# Substitutions in a minibinder against a clostridial coil containing protein

The target is a coil containing protein from Clostridia.

Target sequence: MSRNEIEQKIRDLKTRLSCQESDIGDWKVAKCMEYSTLGLEAPYDFQELHEKRQAVRNEIDALEAELKIAPISEEEIA

Starting binder sequence: PKISKWVFDYFEEAADGKLTEGELLQNLFYLMLFMANAERRGEKEEYKLLKKLYEKHEKAYKEEFEEQ

Predicted complex (target, then binder):
Amino acid sequence: MSRNEIEQKIRDLKTRLSCQESDIGDWKVAKCMEYSTLGLEAPYDFQELHEKRQAVRNEIDALEAELKIAPISEEEIA
Amino acid sequence: PKISKWVFDYFEEAADGKLTEGELLQNLFYLMLFMANAERRGEKEEYKLLKKLYEKHEKAYKEEFEEQ
């Protein structure tokens, strides 16, 4: 996988975590937190949400590690 | 209101994982809200636990996303 492909995949995975339209997005975590501040039970299965998000984070970590061992160059677009 | 156990568990596990910038900033925001709430309620031990989690997230943010 080229550096360019790795970087794009990382951006896509980060978008899955941050996007307002994502089933596992930050907005769901925030909503659970907001409900907690009100003393209310979470509106989603938080354990399932957290597990899915952790899997994505682990994949991001693996891809970032791949980038660190690749040759570093701003002009190196595979 | 009393903070649920899953909130503490989440923040502890999240702090050990490599979070995206967005999640780190979001967590810092809610940790500040939970700390202010605990301080208002006089919950000294809850406040201390939340502050430790806040500091872990802040350190992670500085190491991963801040310029030196």

Nothing here is measured in a lab: every structure and every effect comes from computational prediction.

## Around the target's H50, R53 and R57

Step 1 changes the binder from P to G at position 1 and E to R at position 13. Computed binding goes down. The N-terminal proline rests on target G39, a contact that glycine gives up. In helix 1, arginine still lies against target H50 but lacks the glutamate's hydrogen bond to it. Either loss could matter, and the starting design stays.

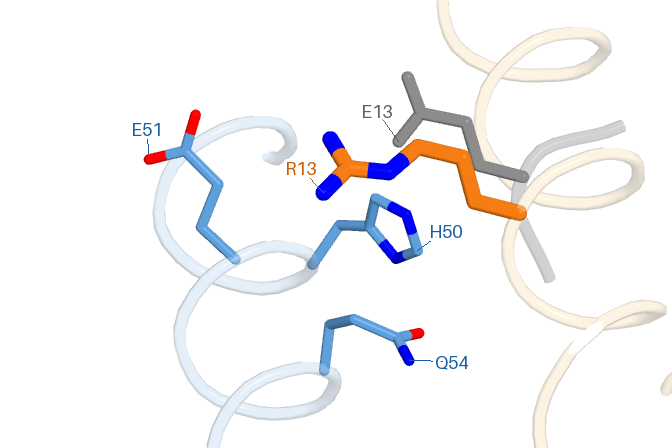
E to R at position 13, with the old side chain in gray, the new one in orange, and target H50, E51 and Q54 in blue. Only one of the repeated predictions is pictured each time, with dashes for its possible hydrogen bonds; the text follows the consensus of the predictions, so the two can differ.

Step 2 makes I to Q at position 3 and E to V at position 23, and the variant is predicted to bind far worse. Binder I3, in the opening loop, has no lasting contact, whereas E23 in helix 2 forms salt bridges with target R53 and R57. Valine cannot pair with these arginines. That is the likelier cause, although the variant cannot be placed reliably on the target.

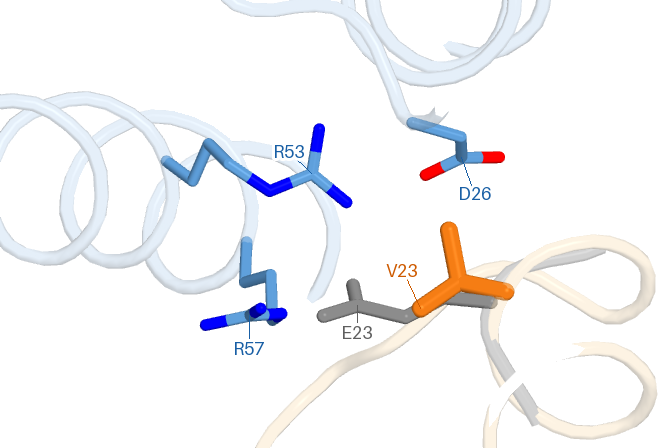
E to V at position 23, laid onto the earlier design's pose, with target D26, R53 and R57.

With W to F at position 6 and L to I at position 19, step 3 leaves computed binding about the same. The helix 1 tryptophan covers target C32, M33, S36 and F46; the smaller phenylalanine keeps F46 and shifts to Q47 and H50. In the following loop, isoleucine only grazes target R57, where leucine sits snugly. These sites seem to tolerate similar side chains, but neither substitution is kept.

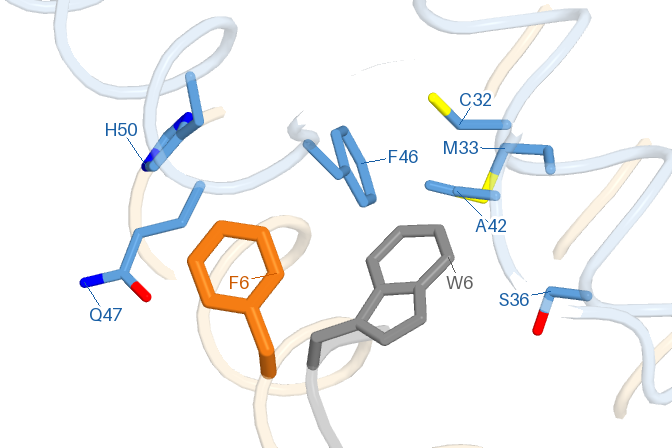
W to F at position 6, with target residues including C32, M33, F46 and H50.

Step 4 pairs E to D at position 13 with Y to D at position 30. The predicted effect is strongly negative, and no dependable bound arrangement emerges. Binder Y30, in helix 2, lies over target A30 and M33, so aspartate would put a charge on a nonpolar patch. The shorter acid at position 13 may also fall short of target H50.

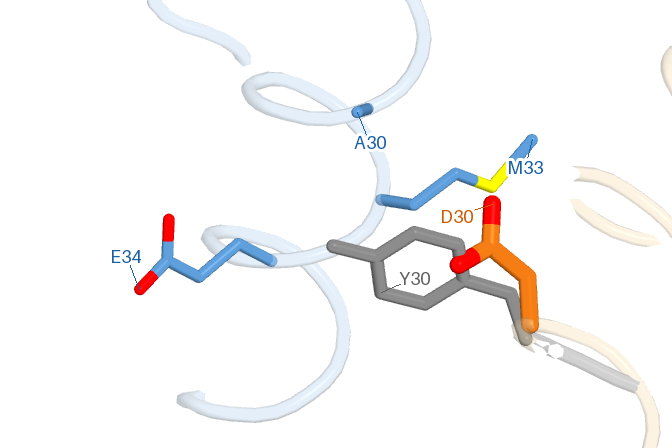
Y to D at position 30, laid onto the earlier design's pose, with target A30, M33 and E34.

In step 5, E to L at position 13 comes with E to R at position 23. The modelled interaction gets much weaker, and the binder's placement is uncertain. Leucine cannot make the hydrogen bond to target H50, and arginine would face target R53 and R57 with a like charge. Although the original glutamate sits close to the acidic target D26, the arginines appear to set this site's preference.

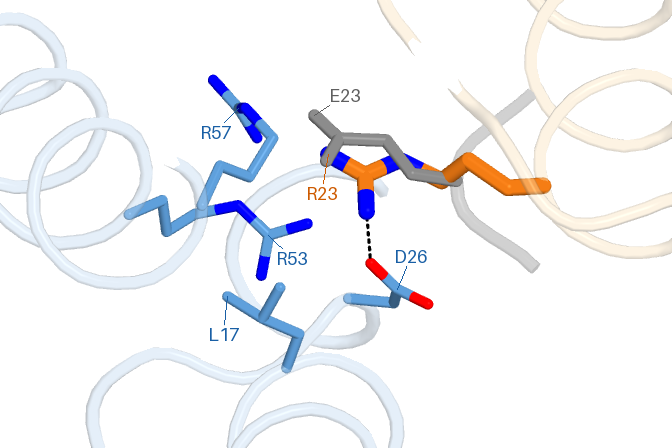
E to R at position 23, with target L17, D26, R53 and R57.

## The surface around target M33

Step 6, still on the starting design, makes V to Y at position 7 and F to N at position 34. This variant is predicted to bind worse. In helix 1, valine only brushes target M33 and S36, while tyrosine reaches C32, S36 and F46 and hydrogen bonds to the C32 backbone. In helix 2, asparagine trades the ring's contact with target M33, S36 and T37 for a hydrogen bond to T37. Binder P1 also leaves target G39, and binder W6 leaves target M33. The new hydrogen bonds apparently do not repay the lost packing.

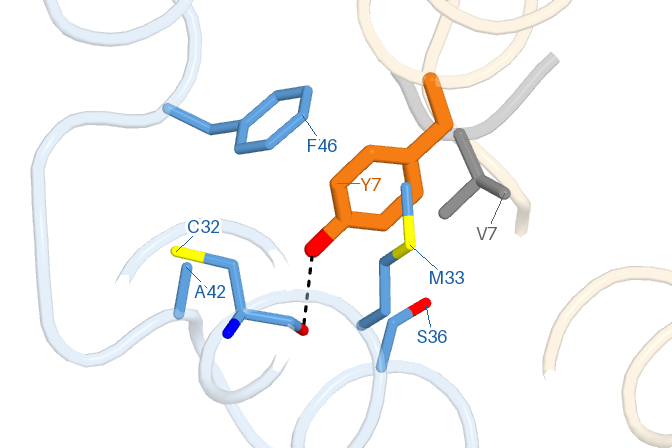
V to Y at position 7, with target C32, M33, S36, A42 and F46.

Step 7 brings Q to R at position 26 and F to M at position 34, and computed binding goes down sharply. Binder Q26, in helix 2, fits against target D26 and A30 and hydrogen bonds to the D26 backbone. Arginine may be too long for that spot, and flexible methionine may be a poor substitute for a flat ring. With no trustworthy model of the complex, both ideas are tentative.

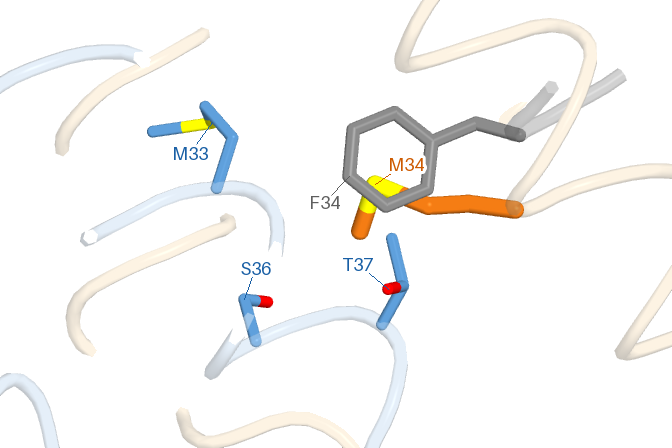
F to M at position 34, with target M33, S36 and T37.

Step 8 combines T to L at position 20 with Y to F at position 30. Computed binding goes up. In the loop before helix 2, threonine touches only target K14, while leucine also reaches target L17, a natural hydrophobic partner. Phenylalanine keeps the tyrosine's contacts with target A30 and M33, suggesting that the hydroxyl is dispensable. Binder W6 loses target S36 and binder Y10 loses target V29. Neither substitution can be credited alone, and both carry forward in the best design so far.

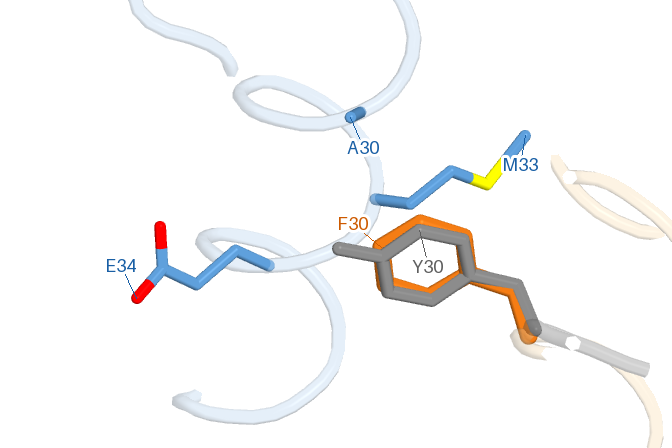
Y to F at position 30, with target A30, M33 and E34.

Step 9 tries L to M at position 20 and F to H at position 30, and the predicted effect is roughly neutral. Methionine meets target K14 and L17 as leucine does, and histidine takes the phenylalanine's place on target A30 and M33. A greasy chain and a modest ring seem sufficient here. The binder keeps L20 and F30.

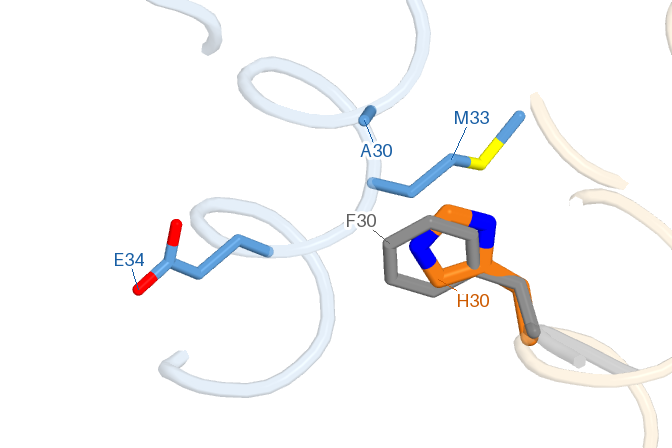
F to H at position 30, with target A30, M33 and E34.

## Beside the target's D26 and A30

In step 10, the substitutions are F to V at position 11 and Q to E at position 26. The modelled interaction gets weaker. Valine in helix 1 no longer reaches target M33. Glutamate stays on target A30, but it cannot donate the glutamine's hydrogen bond and brings a negative charge near target D26. Binder F34 also loses target S36. New hydrogen bonds from binder S4 to target S36, and a contact between binder W6 and target A42, do not appear to compensate.

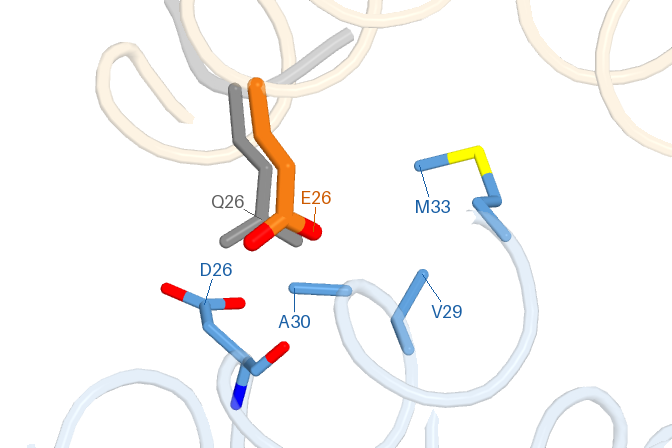
Q to E at position 26, with target D26, V29, A30 and M33.

Step 11 makes V to I at position 7 alongside Q to E at position 26, and the design is predicted to bind much worse. Isoleucine settles against target M33, which valine hardly reaches, but binder W6 comes off target C32 and M33. Glutamate again sits by target D26. Repulsion between the acids fits both this step and step 10, and the disturbed tryptophan may explain the larger drop here.

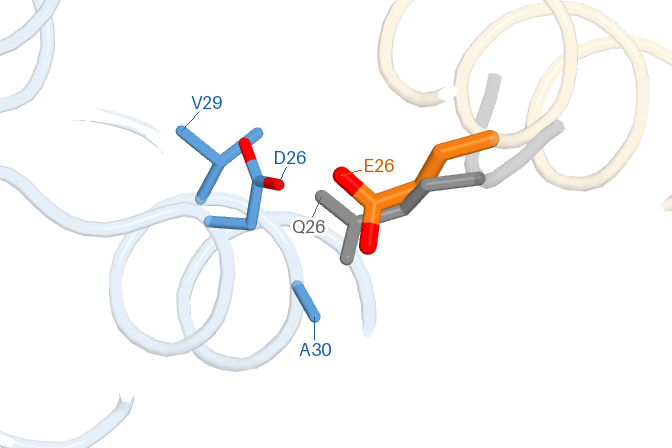
Q to E at position 26, with target D26, V29 and A30.

For step 12, P to M at position 1 and Q to H at position 26 have a large negative predicted effect. Methionine only skims target G39. Histidine keeps target A30 but loses both the packing and the backbone hydrogen bond at target D26, while binder W6 regains target S36. The ring may fit poorly here, though the missing proline could contribute too.

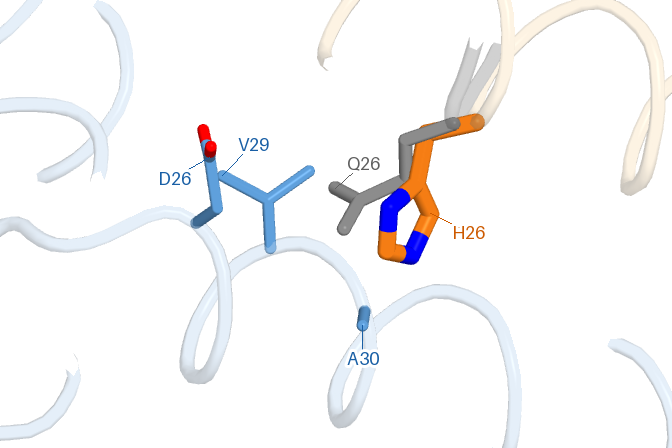
Q to H at position 26, with target D26, V29 and A30.

## Helix 2 and its surroundings

Step 13 applies L to K at position 20 and F to W at position 30 to the step 8 design. Computed binding falls a long way. Lysine leaves target K14 and L17 for a salt bridge with target D61, and tryptophan adds target E34 and T37 to A30 and M33. Meanwhile binder W6 loses target M33, binder E13 stops packing against target H50, and binder Q26 loses its hydrogen bond. The local gains may come at the price of shifting the whole binder.

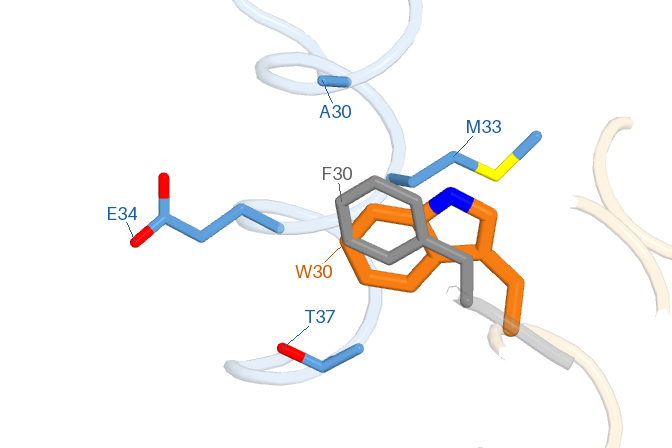
F to W at position 30, with target A30, M33, E34 and T37.

Step 14 makes E to D at position 23 and F to L at position 34, and the modelled interaction gets far weaker. Aspartate retains the salt bridges to target R53 and R57, while leucine holds target T37 but loses M33 and S36. Binder K18 gains contacts with target Q54, R57 and D61, yet binder E13 parts from target H50 and binder L20 from target L17. The shorter acid may pull the binder out of position, or the lost ring may loosen it.

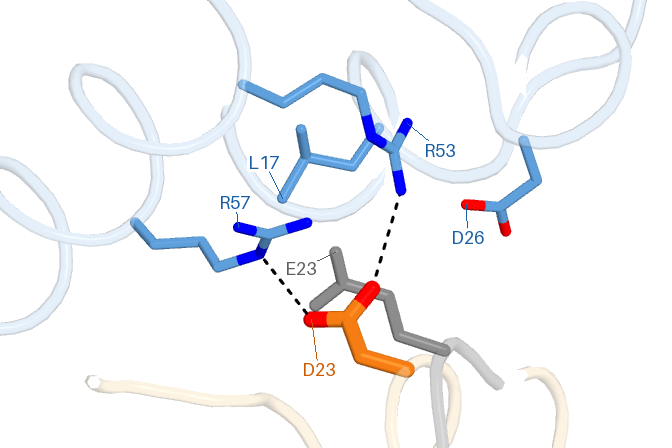
E to D at position 23, with target L17, D26, R53 and R57.

Step 15 joins Q to I at position 26 with L to I at position 33. The predicted effect is positive. Binder I26 rests against target D26 without the glutamine's hydrogen bond, so that bond is evidently not essential. Binder I33 reaches target T37, where leucine has no stable contact, and binder F30 spreads onto target E34 and T37. The β-branched side chains may seat helix 2 more closely. Both enter the best design so far, with their separate shares unknown.

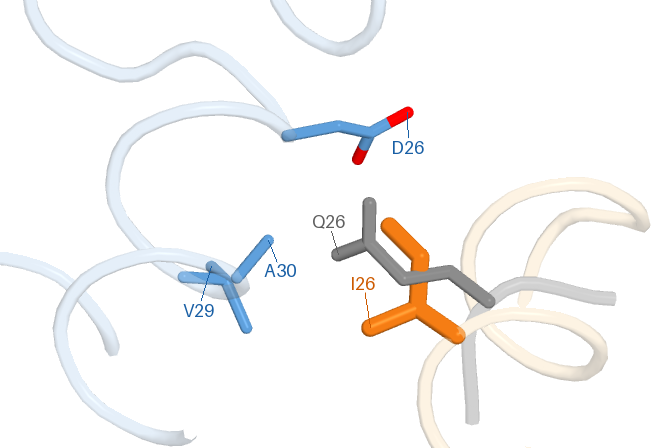
Q to I at position 26, with target D26, V29 and A30.

After I to L at position 26 and F to L at position 34 in step 16, computed binding goes down steeply. The side chain at position 26 moves from target D26 to V29 and A30. Binder L34 keeps only target T37, as in step 14, and binder K18 gains a salt bridge with target E64. The recurring drop points to the missing ring at position 34, though the change of shape at position 26 may add to it.

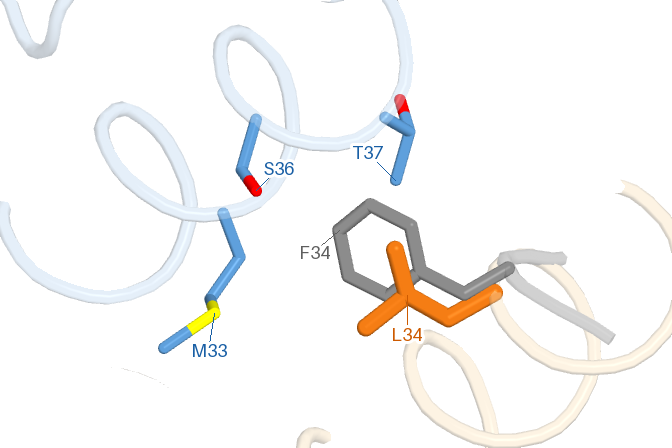
F to L at position 34, with target M33, S36 and T37.

Step 17 makes F to V at position 30 and I to Y at position 33. The variant is predicted to bind far worse and has no reliable placement. Valine is probably too small to span target A30, M33, E34 and T37 as phenylalanine does, and tyrosine may crowd target T37 where isoleucine fits. The step 15 design stays.

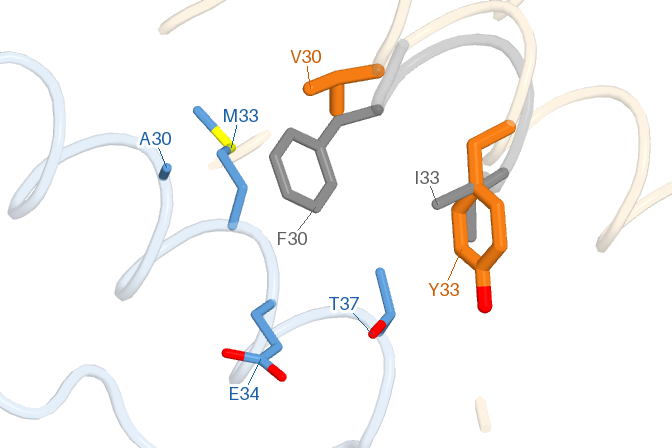
F to V at position 30 and I to Y at position 33, with target A30, M33, E34 and T37.

Step 18 makes F to Y at position 29 and F to Y at position 65, and the modelled interaction gets stronger. These residues, in helices 2 and 3 respectively, have no persistent contact with the target before or after, so the contacts do not explain the gain. Both substitutions are kept.

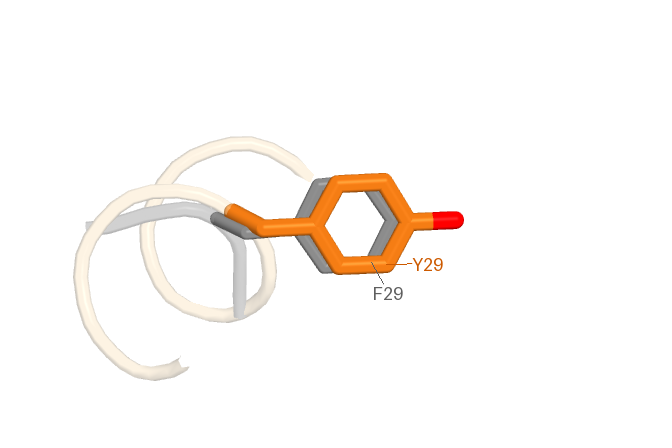
F to Y at position 29, with no target residue close enough to be drawn.

## The whole interface

The best design overall comes from step 18 and is predicted to bind far better than the start. Its new residues are L20, I26, Y29, F30, I33 and Y65.

Final binder sequence: PKISKWVFDYFEEAADGKLLEGELLINLYFLMIFMANAERRGEKEEYKLLKKLYEKHEKAYKEEYEEQ

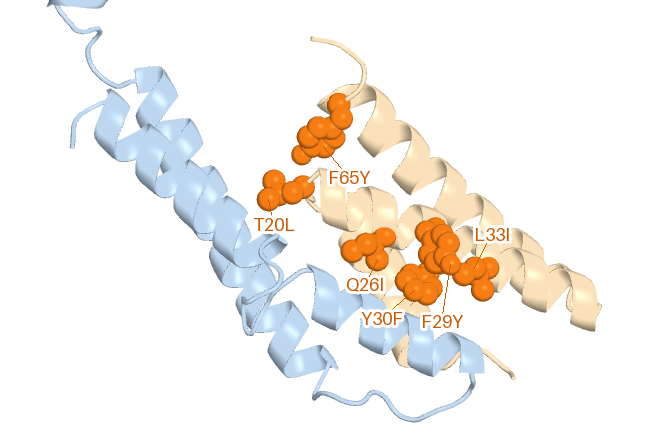
The whole final complex, with the target in pale blue, the binder in pale orange, and side chains that differ from the start as orange spheres.

The predictions favor an aromatic face over the target surface around M33, T37 and F46, supplied by binder W6, Y10, F11, F30 and F34. Position 30 suits a medium-sized ring, and variants with aspartate, valine or tryptophan there fare much worse. Every variant that replaces binder F34 loses computed binding. Aliphatic side chains complete the face: leucine or methionine at position 20 against target K14 and L17, and isoleucines at positions 26 and 33 against target D26 and T37 respectively.

Among polar contacts, the predictions favor glutamate at position 23, paired with target R53 and R57, and glutamate at position 13, hydrogen bonded to target H50. Because substitutions come in pairs, each preference for a single position is an inference. Taken together, the predictions argue against charged residues or histidine at position 26, against shortening or removing these glutamates, and against gaining a new hydrogen bond or salt bridge at the expense of existing hydrophobic packing.